Client: What is the target, and where does the binder sit?

Consultant: It is FAD synthase from Actinoallomurus, possibly just one domain of it. The site consists of helical stretches and neighbouring loops.

Client: The target sequence is: MTSRRVATWGTFDGPLHPGHLHFLERCNDYGRLTVFLVHDITVKRLKLRDPIMPHQMRKANILRTDLVHDVVVGAPDPDVDMRSTLRFRPDVYCFGEDQLDAWSVTMRHELNRSGTHLVQIDRYRPDLYSTSALYFR

The starting design, a 92-residue minibinder, is: MSRSRRALLERAARLAARFRRLAKRGDDAEMREVLLEALRVFLRFFPGDSLLREVAEKVERGEELDADEWEFVFELAEAFERQARRARERRR

Predicted complex (target, then binder):
């Protein structure tokens, strides 16, 4: 039996809400999930705001779900962080339909051209569950 | 966000919007000039990205992009426009 290597990239900021859990469950359906967690400094550079929780807490929250094989905290530099995910060479890369920022676009195109299968995960109740809706009103 | 980073994001968004308008109009020569300028600004956000660099180099040399590369540049341009709008909305 072959264990497919699944990767995703994200901030997973704040207490995990049902949208985060739905996303992780759907990623996990494709195989052994590794989360490439965005470093606090990288969140600042890409999203132009500080995260709610430091990445150490965000990592602990994700591991507690028991849905994820590993969590790798990315570099404090978006370019280095992108290269780490690319070097992982996942079989499957899962991304959320709301991951439309420039970094996400660039990453998906790099992964696709290197042979990774891209999967977009639909959002669960996006009217109710997002970091912006819950934590930055 | 620092003032210089916000200014760079706004410049990226303005170039992205102009590129998309010119592409719609079919003004290929001006569109490619604006695209090259836009790609150079985009590279300041991701200076180590090989795909973005390769695409910028092809445009600079006057080479044709393939369908996947065109999809990339249009999607990236839209992303910068969205990011600039979101950043503006977070200010008072």
């Amino acid at each position: 039996m072959t264990s497919r290597r699944v990767a995703t990239w994200g901030t997973f900021d704040g207490p995990l809400h049902p949208g985060h859990l739905h996303f992780l469950e759907r990623c996990n359906d494709y195989g052994r999930l590794t989360v490439f967690l965005v470093h606090d400094i990288t969140v600042k550079r890409l999203k132009l705001r500080d995260p709610i929780m430091p990445h150490q807490m965000r990592k602990a929250n994700i591991l507690r779900t028991d849905l994820v094989h590993d969590v790798v905290v990315g570099a404090p530099d978006p370019d280095v962080d992108m290269r780490s995910t690319l070097r992982f060479r996942p079989d499957v890369y899962c991304f959320g339909e709301d991951q439309l920022d420039a970094w996400s676009v660039t990453m998906r195109h790099e992964l696709n051209r290197s042979g990774t299968h891209l999967v977009q995960i639909d959002r669960y109740r996006p009217d109710l569950y997002s970091t912006s809706a819950l934590y930055f009103r | 966000m620092s003032r210089s980073r916000r200014a760079l994001l706004e410049r990226a968004a303005r170039l992205a919007a102009r590129f998309r308008r010119l592409a719609k109009r079919g003004d290929d020569a001006e569109m490619r000039e604006v695209l090259l300028e836009a790609l150079r600004v985009f590279l300041r956000f991701f200076p180590g990205d090989s795909l973005l660099r390769e695409v910028a180099e092809k445009v600079e040399r006057g080479e044709e992009l393939d369908a996947d590369e065109w999809e990339f540049v249009f999607e990236l341009a839209e992303a910068f426009e969205r990011q600039a709008r979101r950043a503006r909305e977070r200010r008072r």

Consultant: Every structure and binding effect here is computed, not measured. Each design mutates the reference, meaning the best binder so far.

Client: Is Gln83Met deleterious to binding?

Consultant: No, it is predicted to be advantageous. In the binder's fourth helix, Gln83 hydrogen-bonds to the backbone of target Ala102. Methionine gives that up and lies against target Asp101, Ala102 and Trp103, suggesting that nonpolar contact is worth more here. This becomes the reference.

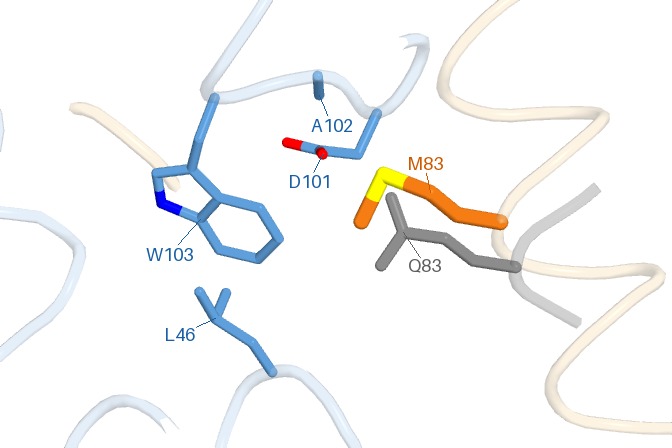
Gln83Met by target Asp101, Ala102 and Trp103, with the old side chain gray, the new one orange and target residues blue. Here and below, any dashes link polar atoms that lie close in one sampled model; a bond that most other predictions lack is treated as absent in the text.

Client: Judge Asp49Trp: does binding drop?

Consultant: No, it holds steady in the prediction. This loop aspartate touches target Thr106 and the like-charged Glu110. Tryptophan hydrogen-bonds to the target backbone at Pro78 and Asp79 and reaches Met82, Ala102 and Trp103. Binder Phe46 and Met83 each lose a contact, perhaps offsetting the gain. The reference stays.

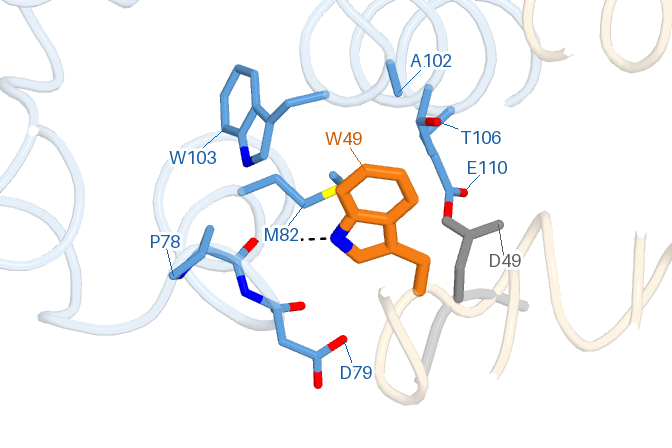
Asp49Trp among target Pro78, Asp79, Met82, Trp103 and Glu110.

Client: What is the impact of Pro47Lys?

Consultant: Predicted binding strength decreases sharply. The loop proline only grazes target Asp79. Lysine makes fuller contact, but the pose shifts and binder Asp49 leaves target Glu110. Proline's rigid ring may be holding the loop in shape.

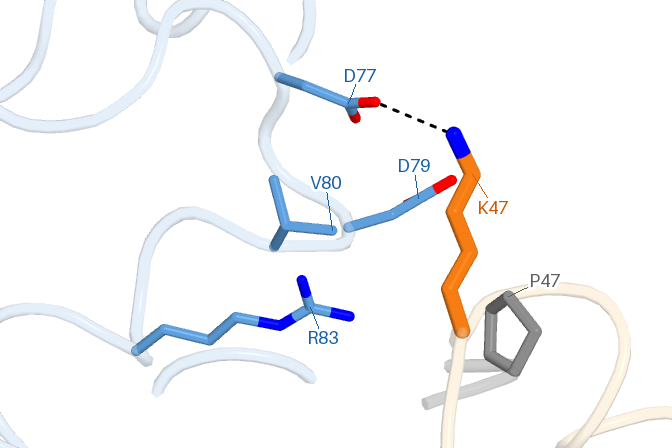
Pro47Lys near target Asp77, Asp79 and Arg83.

Client: Ser50Asn: keep or toss?

Consultant: Toss; modelled binding worsens greatly. Ser50, in the binder's third helix, hydrogen-bonds to target Glu110 and Arg113. Asparagine retains only the backbone bond to Glu110. It is polar too, but apparently lacks the geometry of serine's small hydroxyl.

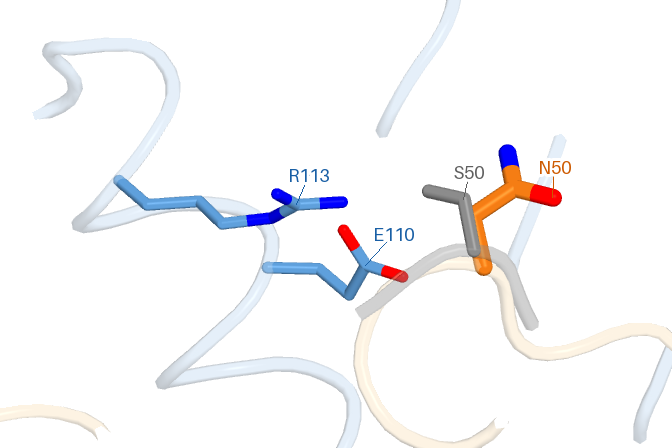
Ser50Asn beside target Glu110 and Arg113.

Client: Describe the consequence of Glu54Arg.

Consultant: Decline, predicted to be steep. Glu54, in the same helix, forms a salt bridge with target Arg113. The variant has no reliable placement on the target, plausibly because an attraction turns into repulsion between positive charges.

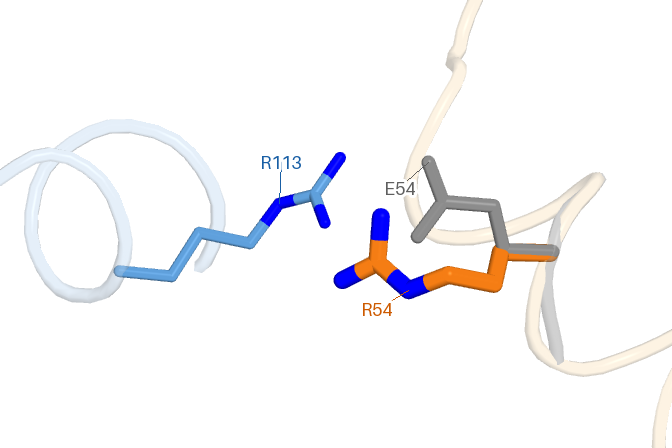
Glu54Arg overlaid on the earlier design's pose, beside target Arg113.

Client: Is Phe72Tyr deleterious?

Consultant: Yes, it is predicted to be severely so. Phe72, in the fourth helix, rests against target His109. Tyrosine adds contact with target Val105 and a hydrogen bond to Thr106, but binder Ser50 loses its bond to target Arg113, and binder Asp49 moves off Glu110. The added hydroxyl may disturb a better arrangement nearby.

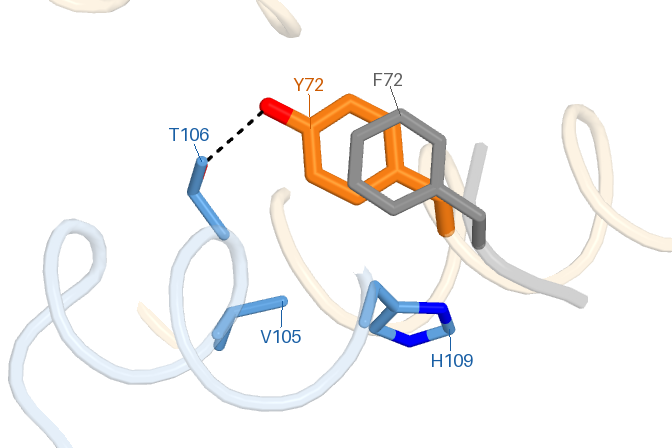
Phe72Tyr with target Val105, Thr106 and His109.

Client: Does binding drop with Phe45Arg?

Consultant: Yes, computed binding drops a long way. Phe45, in the binder's second helix, touches target Trp103. With arginine, no dependable pose emerges. A charge probably suits this aromatic contact poorly, and could also unsettle the binder's fold.

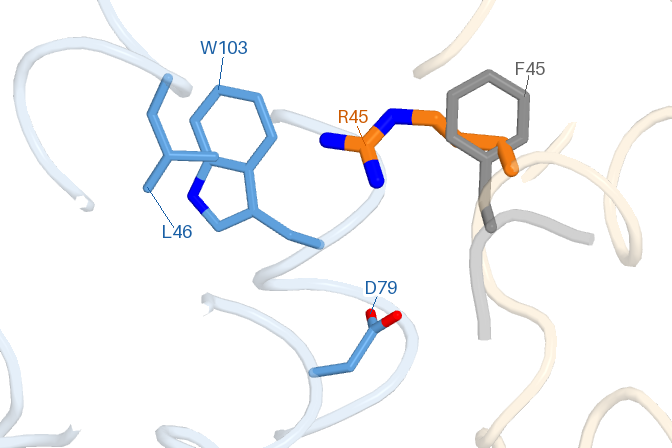
Phe45Arg near target Leu46, Asp79 and Trp103.

Client: Identify the impact of Leu51Asn.

Consultant: Expected binding strength decreases greatly. Leu51, in the third helix, nestles against target His109, Glu110 and Arg113, with its backbone hydrogen-bonded to Glu110. The asparagine variant cannot be placed with confidence. Those target residues are polar, but their rings and carbon stems seem to favor a nonpolar partner.

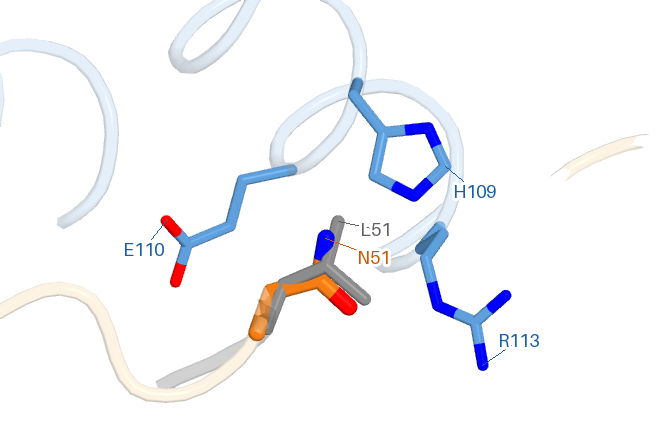
Leu51Asn facing target His109, Glu110 and Arg113.

Client: And Leu51Tyr, keep or toss?

Consultant: Toss; predicted binding worsens, though less than with asparagine. Tyrosine preserves leucine's contacts, yet binder Asp49 leaves target Thr106, and binder Arg82 loses its hydrogen bond to the backbone of target Leu100. Leucine's size seems to matter along with its hydrophobicity.

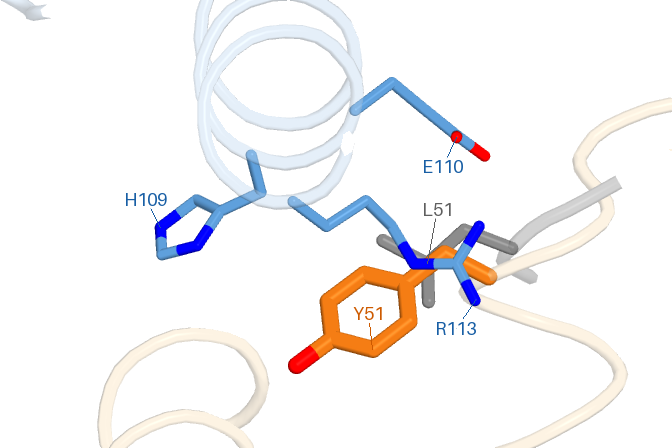
Leu51Tyr against target His109, Glu110 and Arg113.

Client: What is the binding consequence of Met1Trp?

Consultant: None is predicted, to speak of. The binder's terminal methionine touches target Leu48. Tryptophan does too, and adds a hydrogen bond to the backbone of target Arg45. A chain end may be too mobile to profit from that, and Met1 stays.

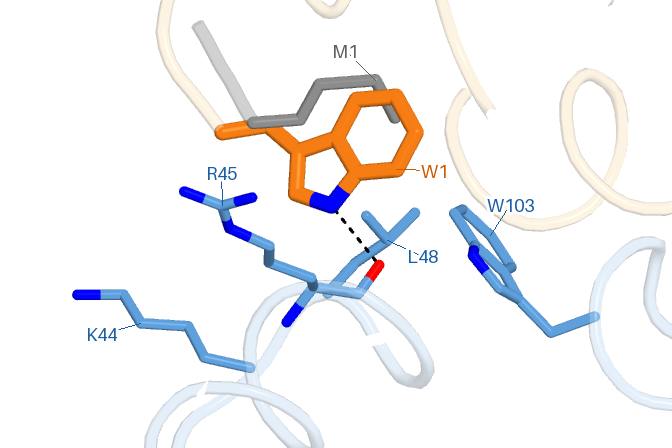
Met1Trp near target Arg45 and Leu48.

Client: Does Ser50Tyr harm binding?

Consultant: Yes, heavily, according to the prediction. Serine's hydrogen bonds to target Glu110 and Arg113 vanish, and tyrosine merely brushes Glu110. Together with the asparagine result, this suggests there is room only for a small side chain.

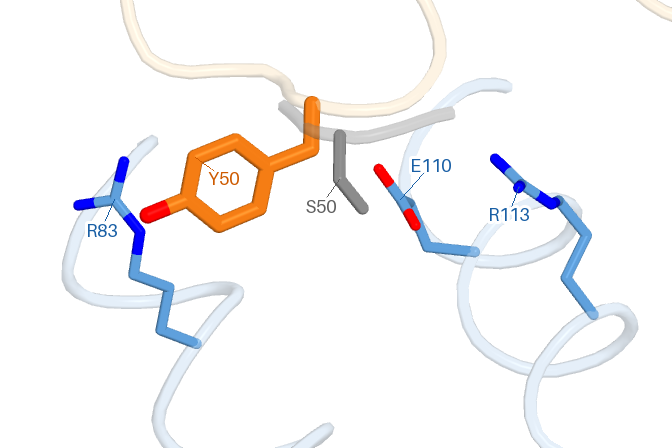
Ser50Tyr near target Arg83, Glu110 and Arg113.

Client: Judge Leu76Ile: does binding fall?

Consultant: Yes, modelled binding falls. Leu76, in the fourth helix, touches target Ala102 and Val105, while isoleucine reaches only Ala102. Binder Ser50 also loses its bond to target Arg113. Branching closer to the backbone probably fits this surface less well.

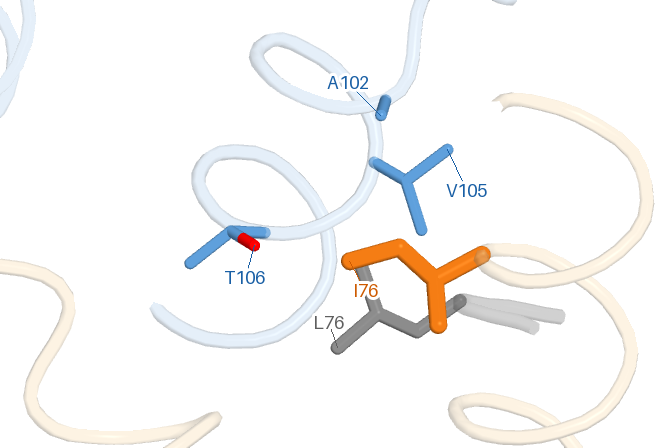
Leu76Ile by target Ala102, Val105 and Thr106.

Client: How does Phe46Leu affect binding strength?

Consultant: Predicted binding strength increases. The loop phenylalanine contacts target Ala102, Trp103 and Thr106, and leucine keeps only Trp103. Meanwhile binder Asp49 trades contact with target Glu110 for a hydrogen bond to Thr106. A smaller side chain may let the loop settle, though the contacts don't fully explain the gain. This is the new reference.

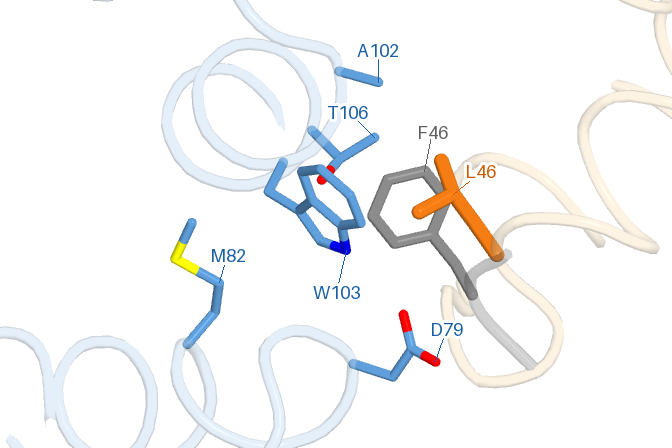
Phe46Leu near target Ala102, Trp103 and Thr106.

Client: Arg90Ala: keep or toss?

Consultant: Either; computed binding is about the same. Arg90, late in the fourth helix, touches target Leu48 but sits near the like-charged target Arg49. Alanine makes no lasting contact, so lost packing and relieved repulsion may cancel. The reference retains arginine.

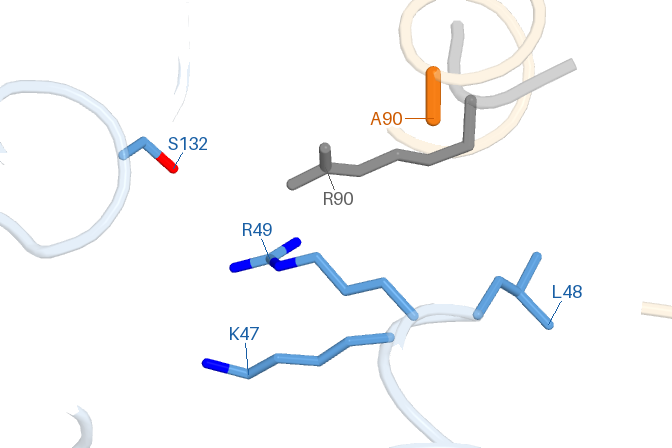
Arg90Ala near target Lys47, Leu48 and Arg49.

Client: Sum up the consequence of Glu54Asp.

Consultant: Essentially none is predicted. The shorter aspartate still forms the salt bridge with target Arg113, although binder Glu75 slips off target Val105. Set beside Glu54Arg, this suggests that charge matters more than length. Glu54 stays.

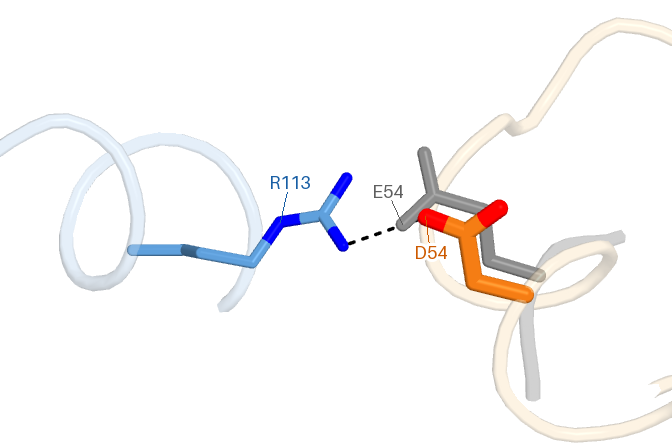
Glu54Asp opposite target Arg113.

Client: Is Met1Leu deleterious?

Consultant: No, it is predicted to be neutral. Methionine leans on target Leu48, whereas leucine only skims Leu48 and Arg45. As with tryptophan, the terminus seems to matter little, and the reference is unchanged.

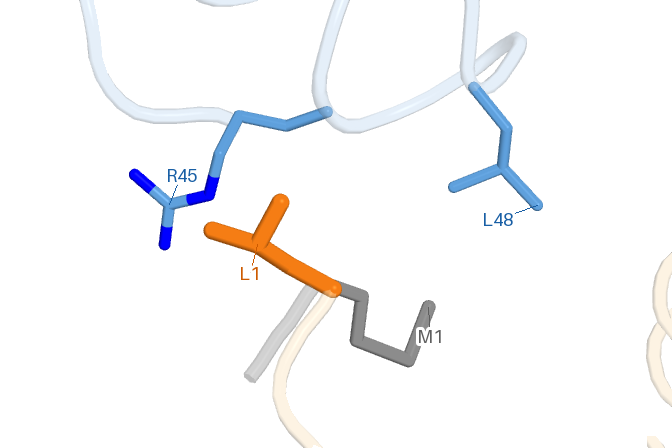
Met1Leu near target Arg45 and Leu48.

Client: Judge Met83Phe: does binding drop?

Consultant: No, predicted binding climbs. Methionine touches target Asp101, Ala102 and Trp103, while phenylalanine bridges target Trp103 and Leu48. Binder Leu46 gains contact with target Thr106 and binder Gly48 a backbone hydrogen bond to target Asp79, although binder Phe45 leaves Trp103. An aromatic ring appears to suit this nonpolar patch even better than methionine, and it joins the reference.

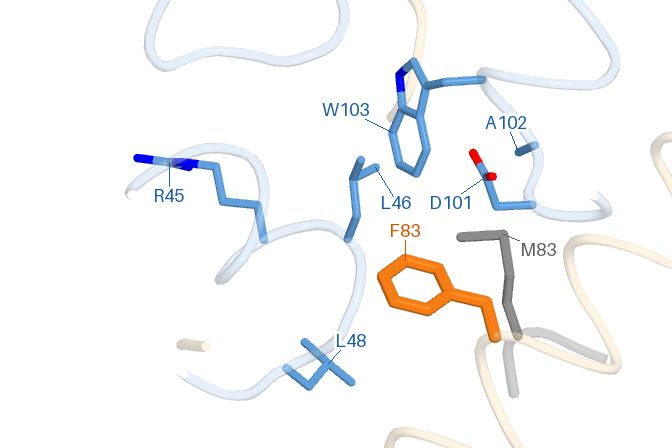
Met83Phe among target Leu48, Asp101, Ala102 and Trp103.

Client: Which design is best overall?

Consultant: That last one, which differs from the start by Phe46Leu and Gln83Phe. It is predicted to bind far better, with a confidently modelled interface.

Its sequence is: MSRSRRALLERAARLAARFRRLAKRGDDAEMREVLLEALRVFLRFLPGDSLLREVAEKVERGEELDADEWEFVFELAEAFERFARRARERRR

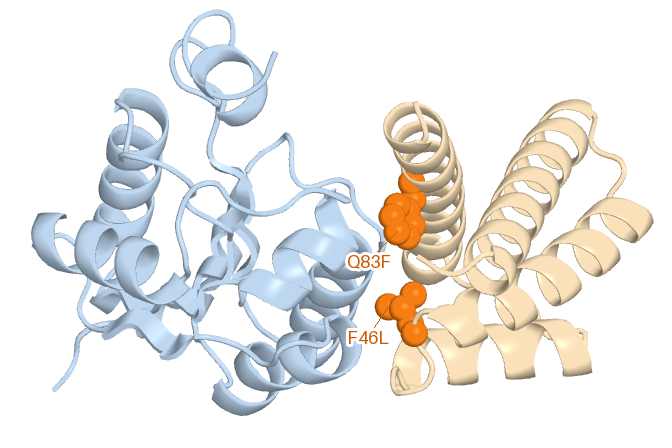
The final complex, with the target pale blue, the binder pale orange and side chains that differ from the start as orange spheres.

Client: So what does this target want from a binder?

Consultant: The predictions favor nonpolar side chains around target Trp103: phenylalanine at binder position 83, reaching across to target Leu48, and leucine at 46. Along the target helix, they favor binder Leu76 by Ala102, Phe72 by His109, and Leu51 against His109, Glu110 and Arg113.

On the polar side, they favor a small serine at binder position 50, hydrogen-bonding to target Glu110 and Arg113, and either acidic residue at 54 to pair with Arg113. Binder Pro47 and Phe45 are best retained, perhaps for structural reasons, while positions 1, 49 and 90 tolerate the mutations tried.

In the binder, the predictions argue against positive charge at 45, 47 or 54, larger residues at 50, asparagine or tyrosine at 51, tyrosine at 72 and isoleucine at 76. Extra contacts alone are no guide, since a mutation can add some while disturbing those of its neighbours.